Design review of an antibody Fv against the UBA4 rhodanese domain

The starting design was an antibody Fv modelled against the rhodanese domain of the adenylyltransferase and sulfurtransferase UBA4 from Lodderomyces elongisporus. Its heavy chain (HC) and light chain (LC) together held the target's N-terminal segment, while CDR-H2 lay across neighbouring strands and a helix. All structures here were computed, and the effect of each substitution was judged from the predicted interface rather than measured.

Target: QSREHTLIDVRPKEQFEITNLPGSINLDWPLVFSKCDNDKIDLLLPQDITKADQLYVICRFGNDSQLATAKLIEAGYLNAKDIIGGLNKWSEDIDAAFP

Starting design: VH: QVQLVQSGAEVKKPGSSVKVSCKASGYTINGDYINWVRQAPGQGLEWMGEILVIFGLLYYNEKFKAKATITADKSTSTAYMELSSLRSEDTAVYYCARVDFEDNAGMDYWGQGTTVTVSS VL: DIQMTQSPSSLSASVGDRVTITCRASQDISNRLNWYQQKPGKAPKLLIYYADKLESGVPSRFSGSGSGTDFTFTISSLQPEDIATYFCQQMSSYPITFGGGTKVEIK

This is the structural model for those sequences.
Amino acid sequence: QSREHTLIDVRPKEQFEITNLPGSINLDWPLVFSKCDNDKIDLLLPQDITKADQLYVICRFGNDSQLATAKLIEAGYLNAKDIIGGLNKWSEDIDAAFP
Amino acid sequence: QVQLVQSGAEVKKPGSSVKVSCKASGYTINGDYINWVRQAPGQGLEWMGEILVIFGLLYYNEKFKAKATITADKSTSTAYMELSSLRSEDTAVYYCARVDFEDNAGMDYWGQGTTVTVSS
Amino acid sequence: DIQMTQSPSSLSASVGDRVTITCRASQDISNRLNWYQQKPGKAPKLLIYYADKLESGVPSRFSGSGSGTDFTFTISSLQPEDIATYFCQQMSSYPITFGGGTKVEIK
């Protein structure tokens, strides 16, 4: 199993652009990812991301990231994991200044 | 200044258990992977497992999955590893080591090691 | 599991010598290879990460190179304080694995 990890932030692009975790990739769930056919998902990801990679899927509170994780798994990204508590948990536990 | 301070040496009898602690000082472990690595006398390094603390995600070396239980307590910035059903071949130095989650680079801070000796 | 084959297992060299240690992975690990120094009775210390990046505070005589399966660690001019055992480590795949170590001594 690959130990390389990628953090997939499924918040709307404008929220991601205000602040995000370093190294994370935005995959806008409401406008883009939720509407993408499963066989086209690889086109939304950087070319160096493989189906063997550990994908941590996060949003603000965990709602959209649950749905996004399920969609990734259906598309063959079997190591995708939803991050319970989301960026709200990050703000509480790591960096209180995270908006 | 980042430090990981481990609990003291333990002498245990076969069949018992031991819980080793790894406490961060000067920072919080919430943004870390905390790894456990053992080194038997005169031997190399063996990775036992890690916890990604912020998300509570655990990854074990299959060799040690039945032996070790890794946990963390965010409020005290302390990681733990409990070893069960101790045998003489579990005699080793046990290290904790962090990997920063964001850069995911290497084990850049190590505890001083905890010697566990299992003898009758 | 990815096996890390490190050679030599030991070496002796004079102060000022160039020292080279190799590490071979049983599968492609890209650049996810780290090097550690361990002195007797001490925890390992990270020297090199991502195959060729020098950890902060590590002297520039230490360097690493390689990608894929074949990696090299170099001490450009051996110093007395470099007596230690050196380990490579892959972090590409679970389980994380270390090389068997190279003990470096001064003649």

Numbering is sequential along each chain, and binder residues carry HC or LC. Target R3 formed a salt bridge with HC E50 and lay among HC Y33, LC Y94 and LC I96. HC I54 and F55 covered hydrophobic target residues, and the framework residue HC K74 paired with target D93.

The first candidate was LC Y94P. The tyrosine in CDR-L3 had rested against target Q1 and R3 and made a backbone hydrogen bond with Q1. The variant's affinity was estimated to be lower than that of the starting design. No reliable binding pose emerged. Proline lacks both an aromatic ring and a backbone NH, and either loss could have loosened the hold on the terminus.

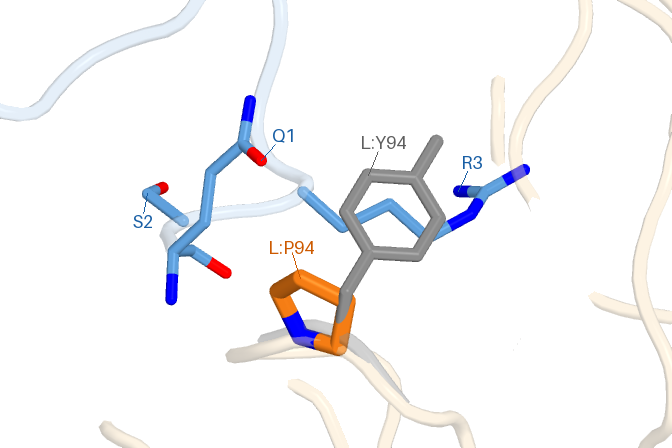
LC Y94P overlaid on the earlier pose near target Q1, S2 and R3, with the old side chain gray, the new one orange and target residues blue. These views use one predicted model apiece and draw its polar contacts as dashes; the text goes by what most predictions agree on, which may be fewer bonds.

Next came HC G31V/F55Y/Y59L with LC S92D. HC G31 had grazed target I94, HC F55 had covered I58 and I83, HC Y59 had hydrogen-bonded to Y56, and the LC S92 backbone had bonded to that of R3. The bottom line was poorer predicted binding. The complex could not be modelled with confidence, and no single substitution could be blamed.

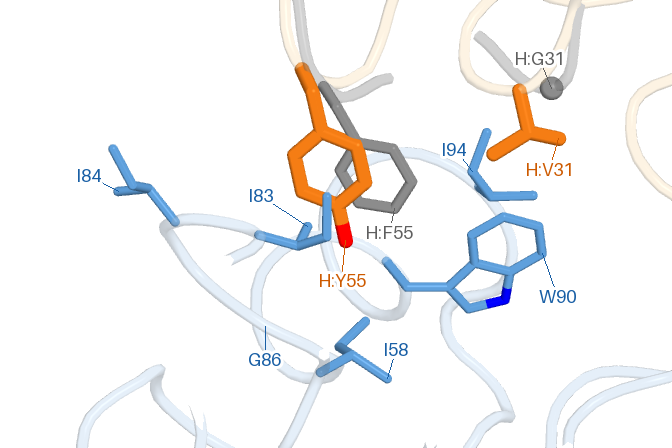
HC F55Y and G31V overlaid on the earlier pose near target I58, I83, W90 and I94.

HC F101Y added a hydroxyl to a CDR-H3 ring that had contacted target H5, L7 and Y56, with a backbone hydrogen bond to H5. In silico, affinity improved greatly over the starting design, making this the best design so far. The tyrosine lay at a different spot, against target P22 and W90, and hydrogen-bonded to the P22 backbone. HC F55 gained target L21 and K89, while HC Y33 let go of H5. The new hydrogen bond probably anchored a shifted pose that covered the hydrophobic surface better.

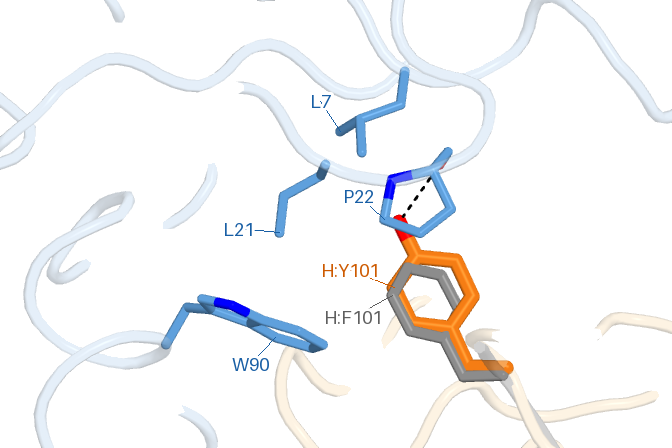
HC F101Y near target L7, L21, P22 and W90, with the old binder overlaid on the new pose.

HC Y33G removed the CDR-H1 ring lying against target R3. For this variant, the predicted strength of binding shrank sharply. The model found no dependable pose, perhaps because the ring had formed one wall of the pocket around the arginine.

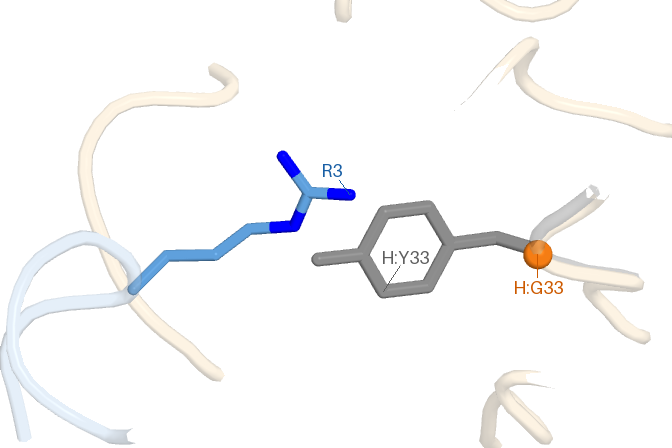
HC Y33G overlaid on the earlier pose beside target R3.

LC S92R put a long, positive side chain on a residue that had held target R3 through its backbone. The computed effect on binding was strongly negative. The arginine kept that bond, added one to target S2 and touched E4, but HC F55 lost L21, K89 and W90. Accommodating the larger residue seems to have pulled the Fv off its hydrophobic contacts.

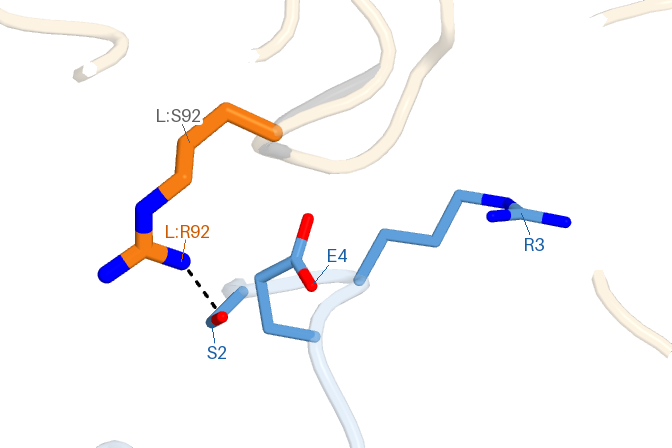
LC S92R near target S2, R3 and E4, with the old binder overlaid on the new pose.

Another candidate combined HC G56V with LC M91D/S93Y/I96Q. HC G56 had made no consistent contact, LC M91 had brushed target R3, LC S93 had brushed Q1 through R3, and LC I96 had lain against R3. Affinity was estimated to be higher than that of the best design so far, and all four were carried forward. LC Y93 settled against target S2, LC Q96 stayed against R3, and LC D91 and HC V56 only skimmed R3 and Y56, respectively. HC Y59 gained a hydrogen bond to the target Q54 backbone. A more polar, more negative setting may have suited R3, though no substitution could be credited alone.

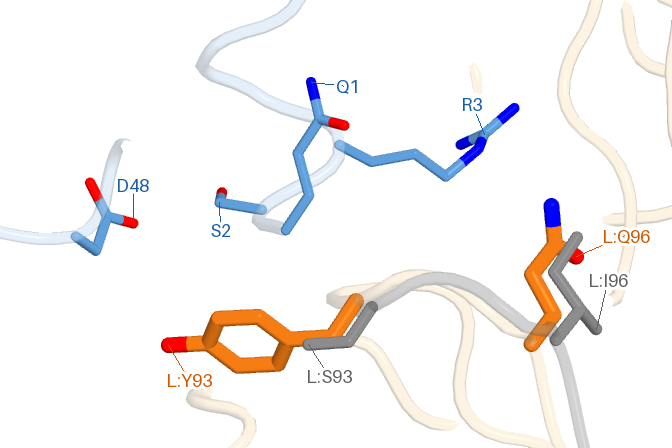
LC S93Y and I96Q near target Q1, S2, R3 and D48.

HC Y33G/L58F was then tried with LC D91S/Y94T. HC Y33, LC D91 and LC Y94 had all bordered target R3, and the HC L58 backbone had hydrogen-bonded to target Y56. The prediction came down to much poorer binding. No trustworthy pose was obtained. HC Y33G had been very damaging by itself, so this said little about the other substitutions.

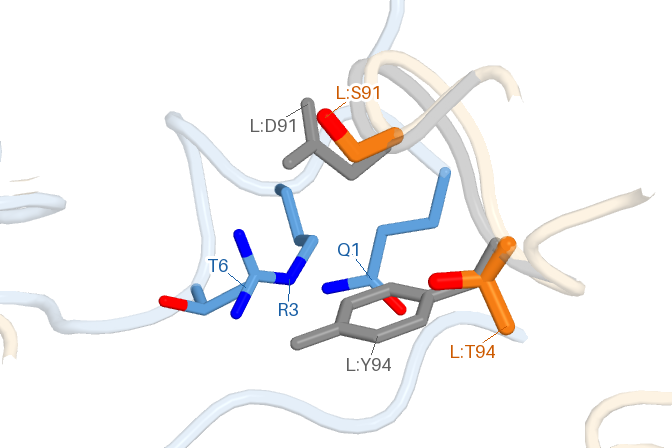
LC Y94T and D91S overlaid on the earlier pose near target Q1, R3 and T6.

HC E50I replaced the CDR-H2 glutamate paired with target R3 by a hydrophobic residue. In silico, affinity declined steeply relative to the best design so far. The Fv could no longer be placed with confidence, probably because the enclosed arginine had lost its counter-charge.

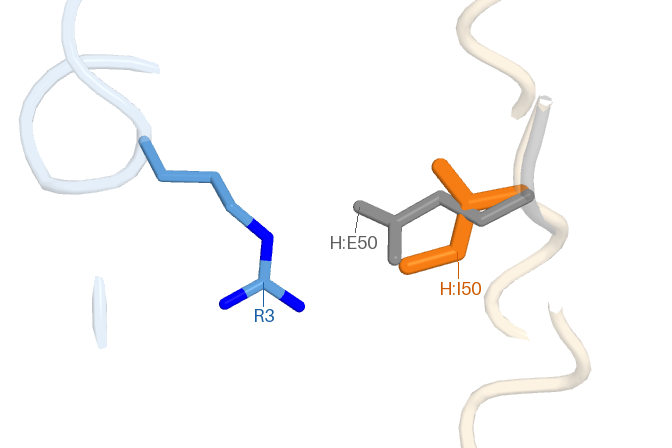
HC E50I overlaid on the earlier pose beside target R3.

HC F55L exchanged the ring that had covered target L21, I58, I83 and W90 for a smaller, branched side chain. The modelled strength of binding fell a long way. The prediction gave no settled pose. Leucine is also hydrophobic, so the patch apparently needed the reach and flat shape of phenylalanine.

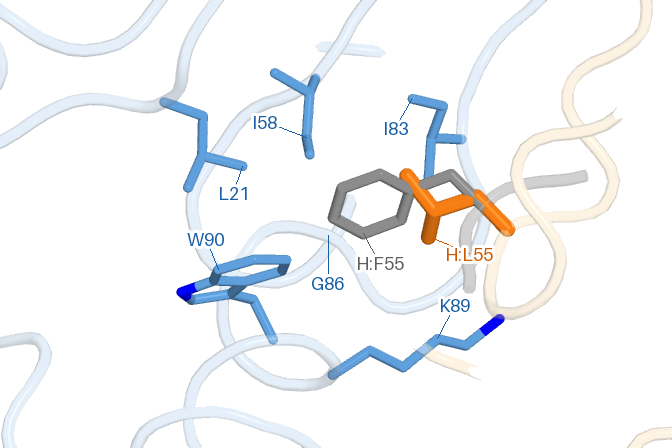
HC F55L overlaid on the earlier pose near target L21, I58, I83 and W90.

HC V56L lengthened a CDR-H2 residue that had only skimmed target Y56. The predicted effect on binding was negative. Leucine made no lasting contact, and nearby HC Y59 traded its hydrogen bond to the target Q54 backbone for one to T6. These small shifts did not clearly explain the loss.

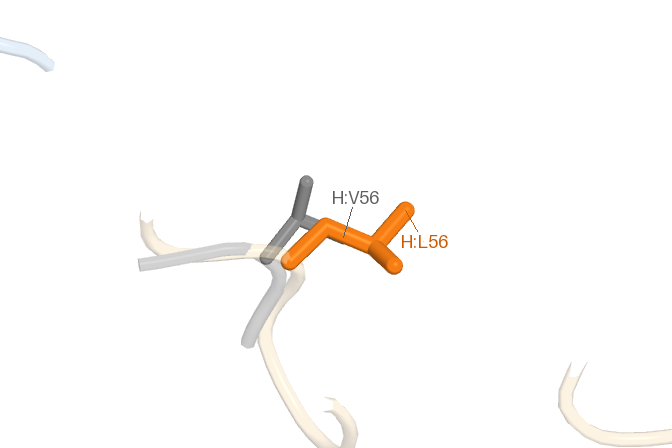
HC V56L, with no target residue close enough to be drawn.

HC Y33W enlarged the ring beside target R3. Affinity was estimated to be close to that of the best design so far, which kept its tyrosine. Tryptophan touched R3 only lightly, suggesting that aromatic bulk here mattered more than tyrosine's exact contact.

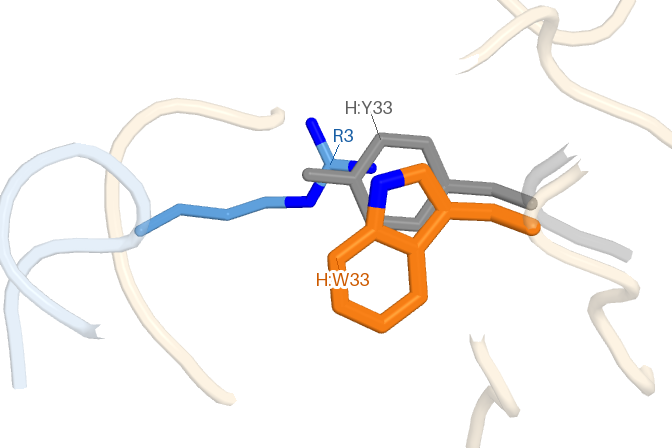
HC Y33W beside target R3.

HC E50N/I54D was combined with LC S92H/Y94D. HC E50 had paired with target R3, HC I54 had lain against K89, W90 and I94 on the helix, and LC S92 and Y94 had bonded to the N-terminal backbone. The upshot was far poorer predicted binding. No credible pose remained. Losing the salt bridge and putting a charge against a largely hydrophobic helix face were both plausible causes, but could not be separated from the LC changes.

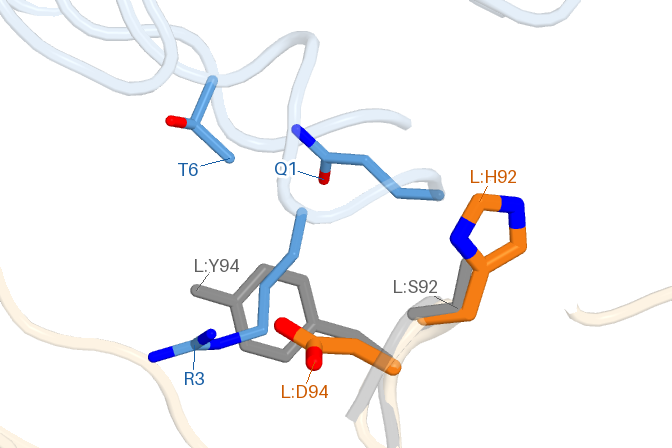
LC Y94D and S92H overlaid on the earlier pose near target Q1, R3 and T6.

HC V99E introduced an acid at a CDR-H3 position that had made no regular contact with the target. In silico, affinity improved over the best design so far, and the substitution was kept. The glutamate formed a salt bridge with target R3 alongside that of HC E50, while HC N104 gave up its hydrogen bond to R3. A charged partner probably served the arginine better than a neutral one.

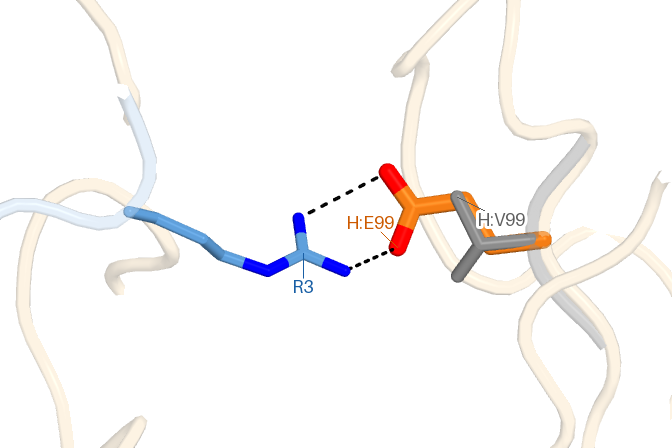
HC V99E beside target R3.

HC Y33S put a small polar residue in place of the ring against target R3. The expected strength of binding dropped markedly. Serine made no stable contact, and although LC D91 now pressed against R3, HC Y59 lost target Q54. Together with glycine and tryptophan, this pointed to a need for a large side chain that a hydroxyl alone could not meet.

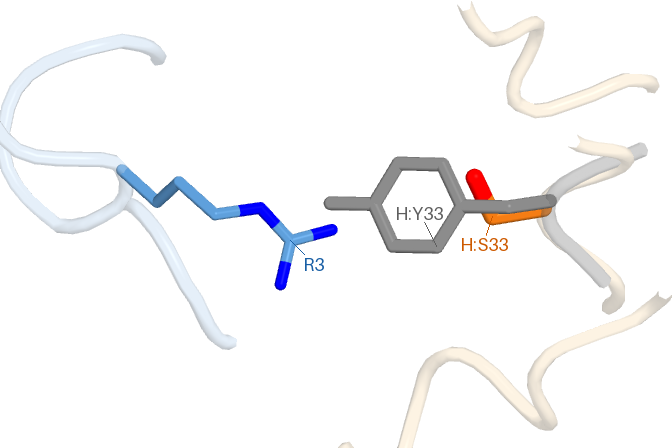
HC Y33S beside target R3.

HC Y101F removed the hydroxyl from the residue that had bonded to the target P22 backbone and lain against P22 and W90. The computed effect on binding was heavily negative. The phenylalanine returned to target H5, HC Y33 left R3 for H5, and HC F55 lost L21. This reversal supported the idea that the hydroxyl set the pose.

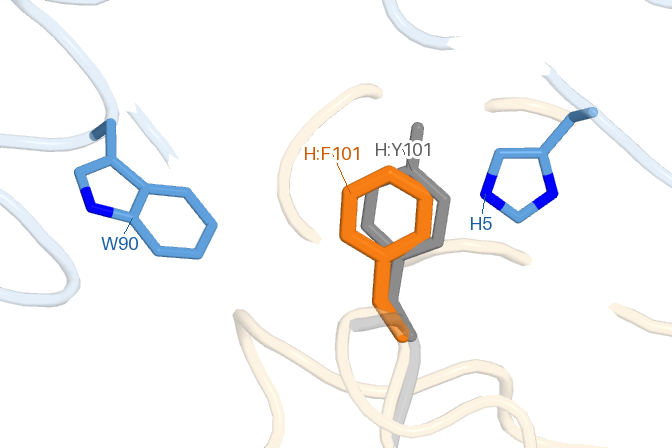
HC Y101F near target H5 and W90, with the old binder overlaid on the new pose.

LC Y94F took the hydroxyl off a tyrosine that had contacted target Q1, R3 and T6 and bonded to the Q1 backbone. Affinity was estimated to be about level with that of the best design so far, and the tyrosine stayed. Phenylalanine preserved all those contacts, so this hydroxyl appeared dispensable.

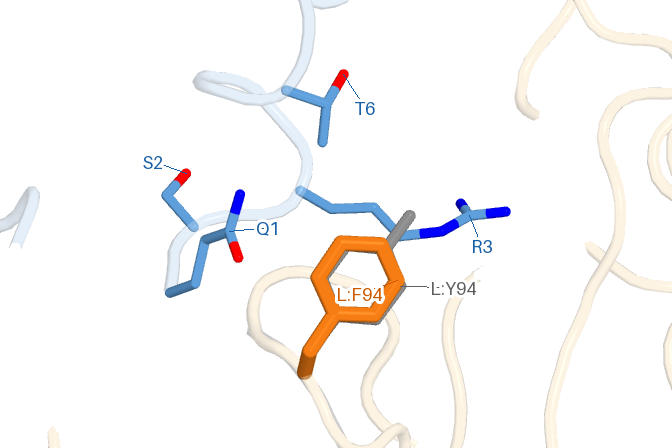
LC Y94F near target Q1, S2, R3 and T6.

The best design overall carried HC G56V/V99E/F101Y and LC M91D/S93Y/I96Q. It was predicted to bind far better than the start, with a confidently modelled interface.

Final design: VH: QVQLVQSGAEVKKPGSSVKVSCKASGYTINGDYINWVRQAPGQGLEWMGEILVIFVLLYYNEKFKAKATITADKSTSTAYMELSSLRSEDTAVYYCAREDYEDNAGMDYWGQGTTVTVSS VL: DIQMTQSPSSLSASVGDRVTITCRASQDISNRLNWYQQKPGKAPKLLIYYADKLESGVPSRFSGSGSGTDFTFTISSLQPEDIATYFCQQDSYYPQTFGGGTKVEIK

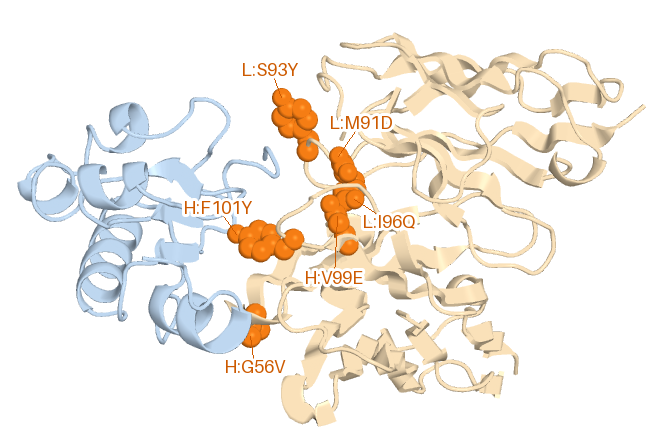
The final complex, with the target pale blue, the binder pale orange and side chains that differ from the start as orange spheres.

The predictions favored a binder that enclosed target R3 with acids at HC 50 and 99 and a large aromatic at HC 33, either tyrosine or tryptophan. They favored backbone pairing between CDR-L3 and the target's N-terminus, with serine at LC 92 and tyrosine or phenylalanine at LC 94. On the hydrophobic surface, they favored phenylalanine at HC 55 over target L21, I58, I83 and W90, and tyrosine at HC 101 to reach the P22 backbone. HC I54 stayed against the helix in every improved design, though it was never varied alone. The changes to avoid, by these predictions, were a small residue at HC 33, loss of the acid at HC 50 or the hydroxyl at HC 101, leucine at HC 55 or 56, arginine at LC 92 and proline at LC 94.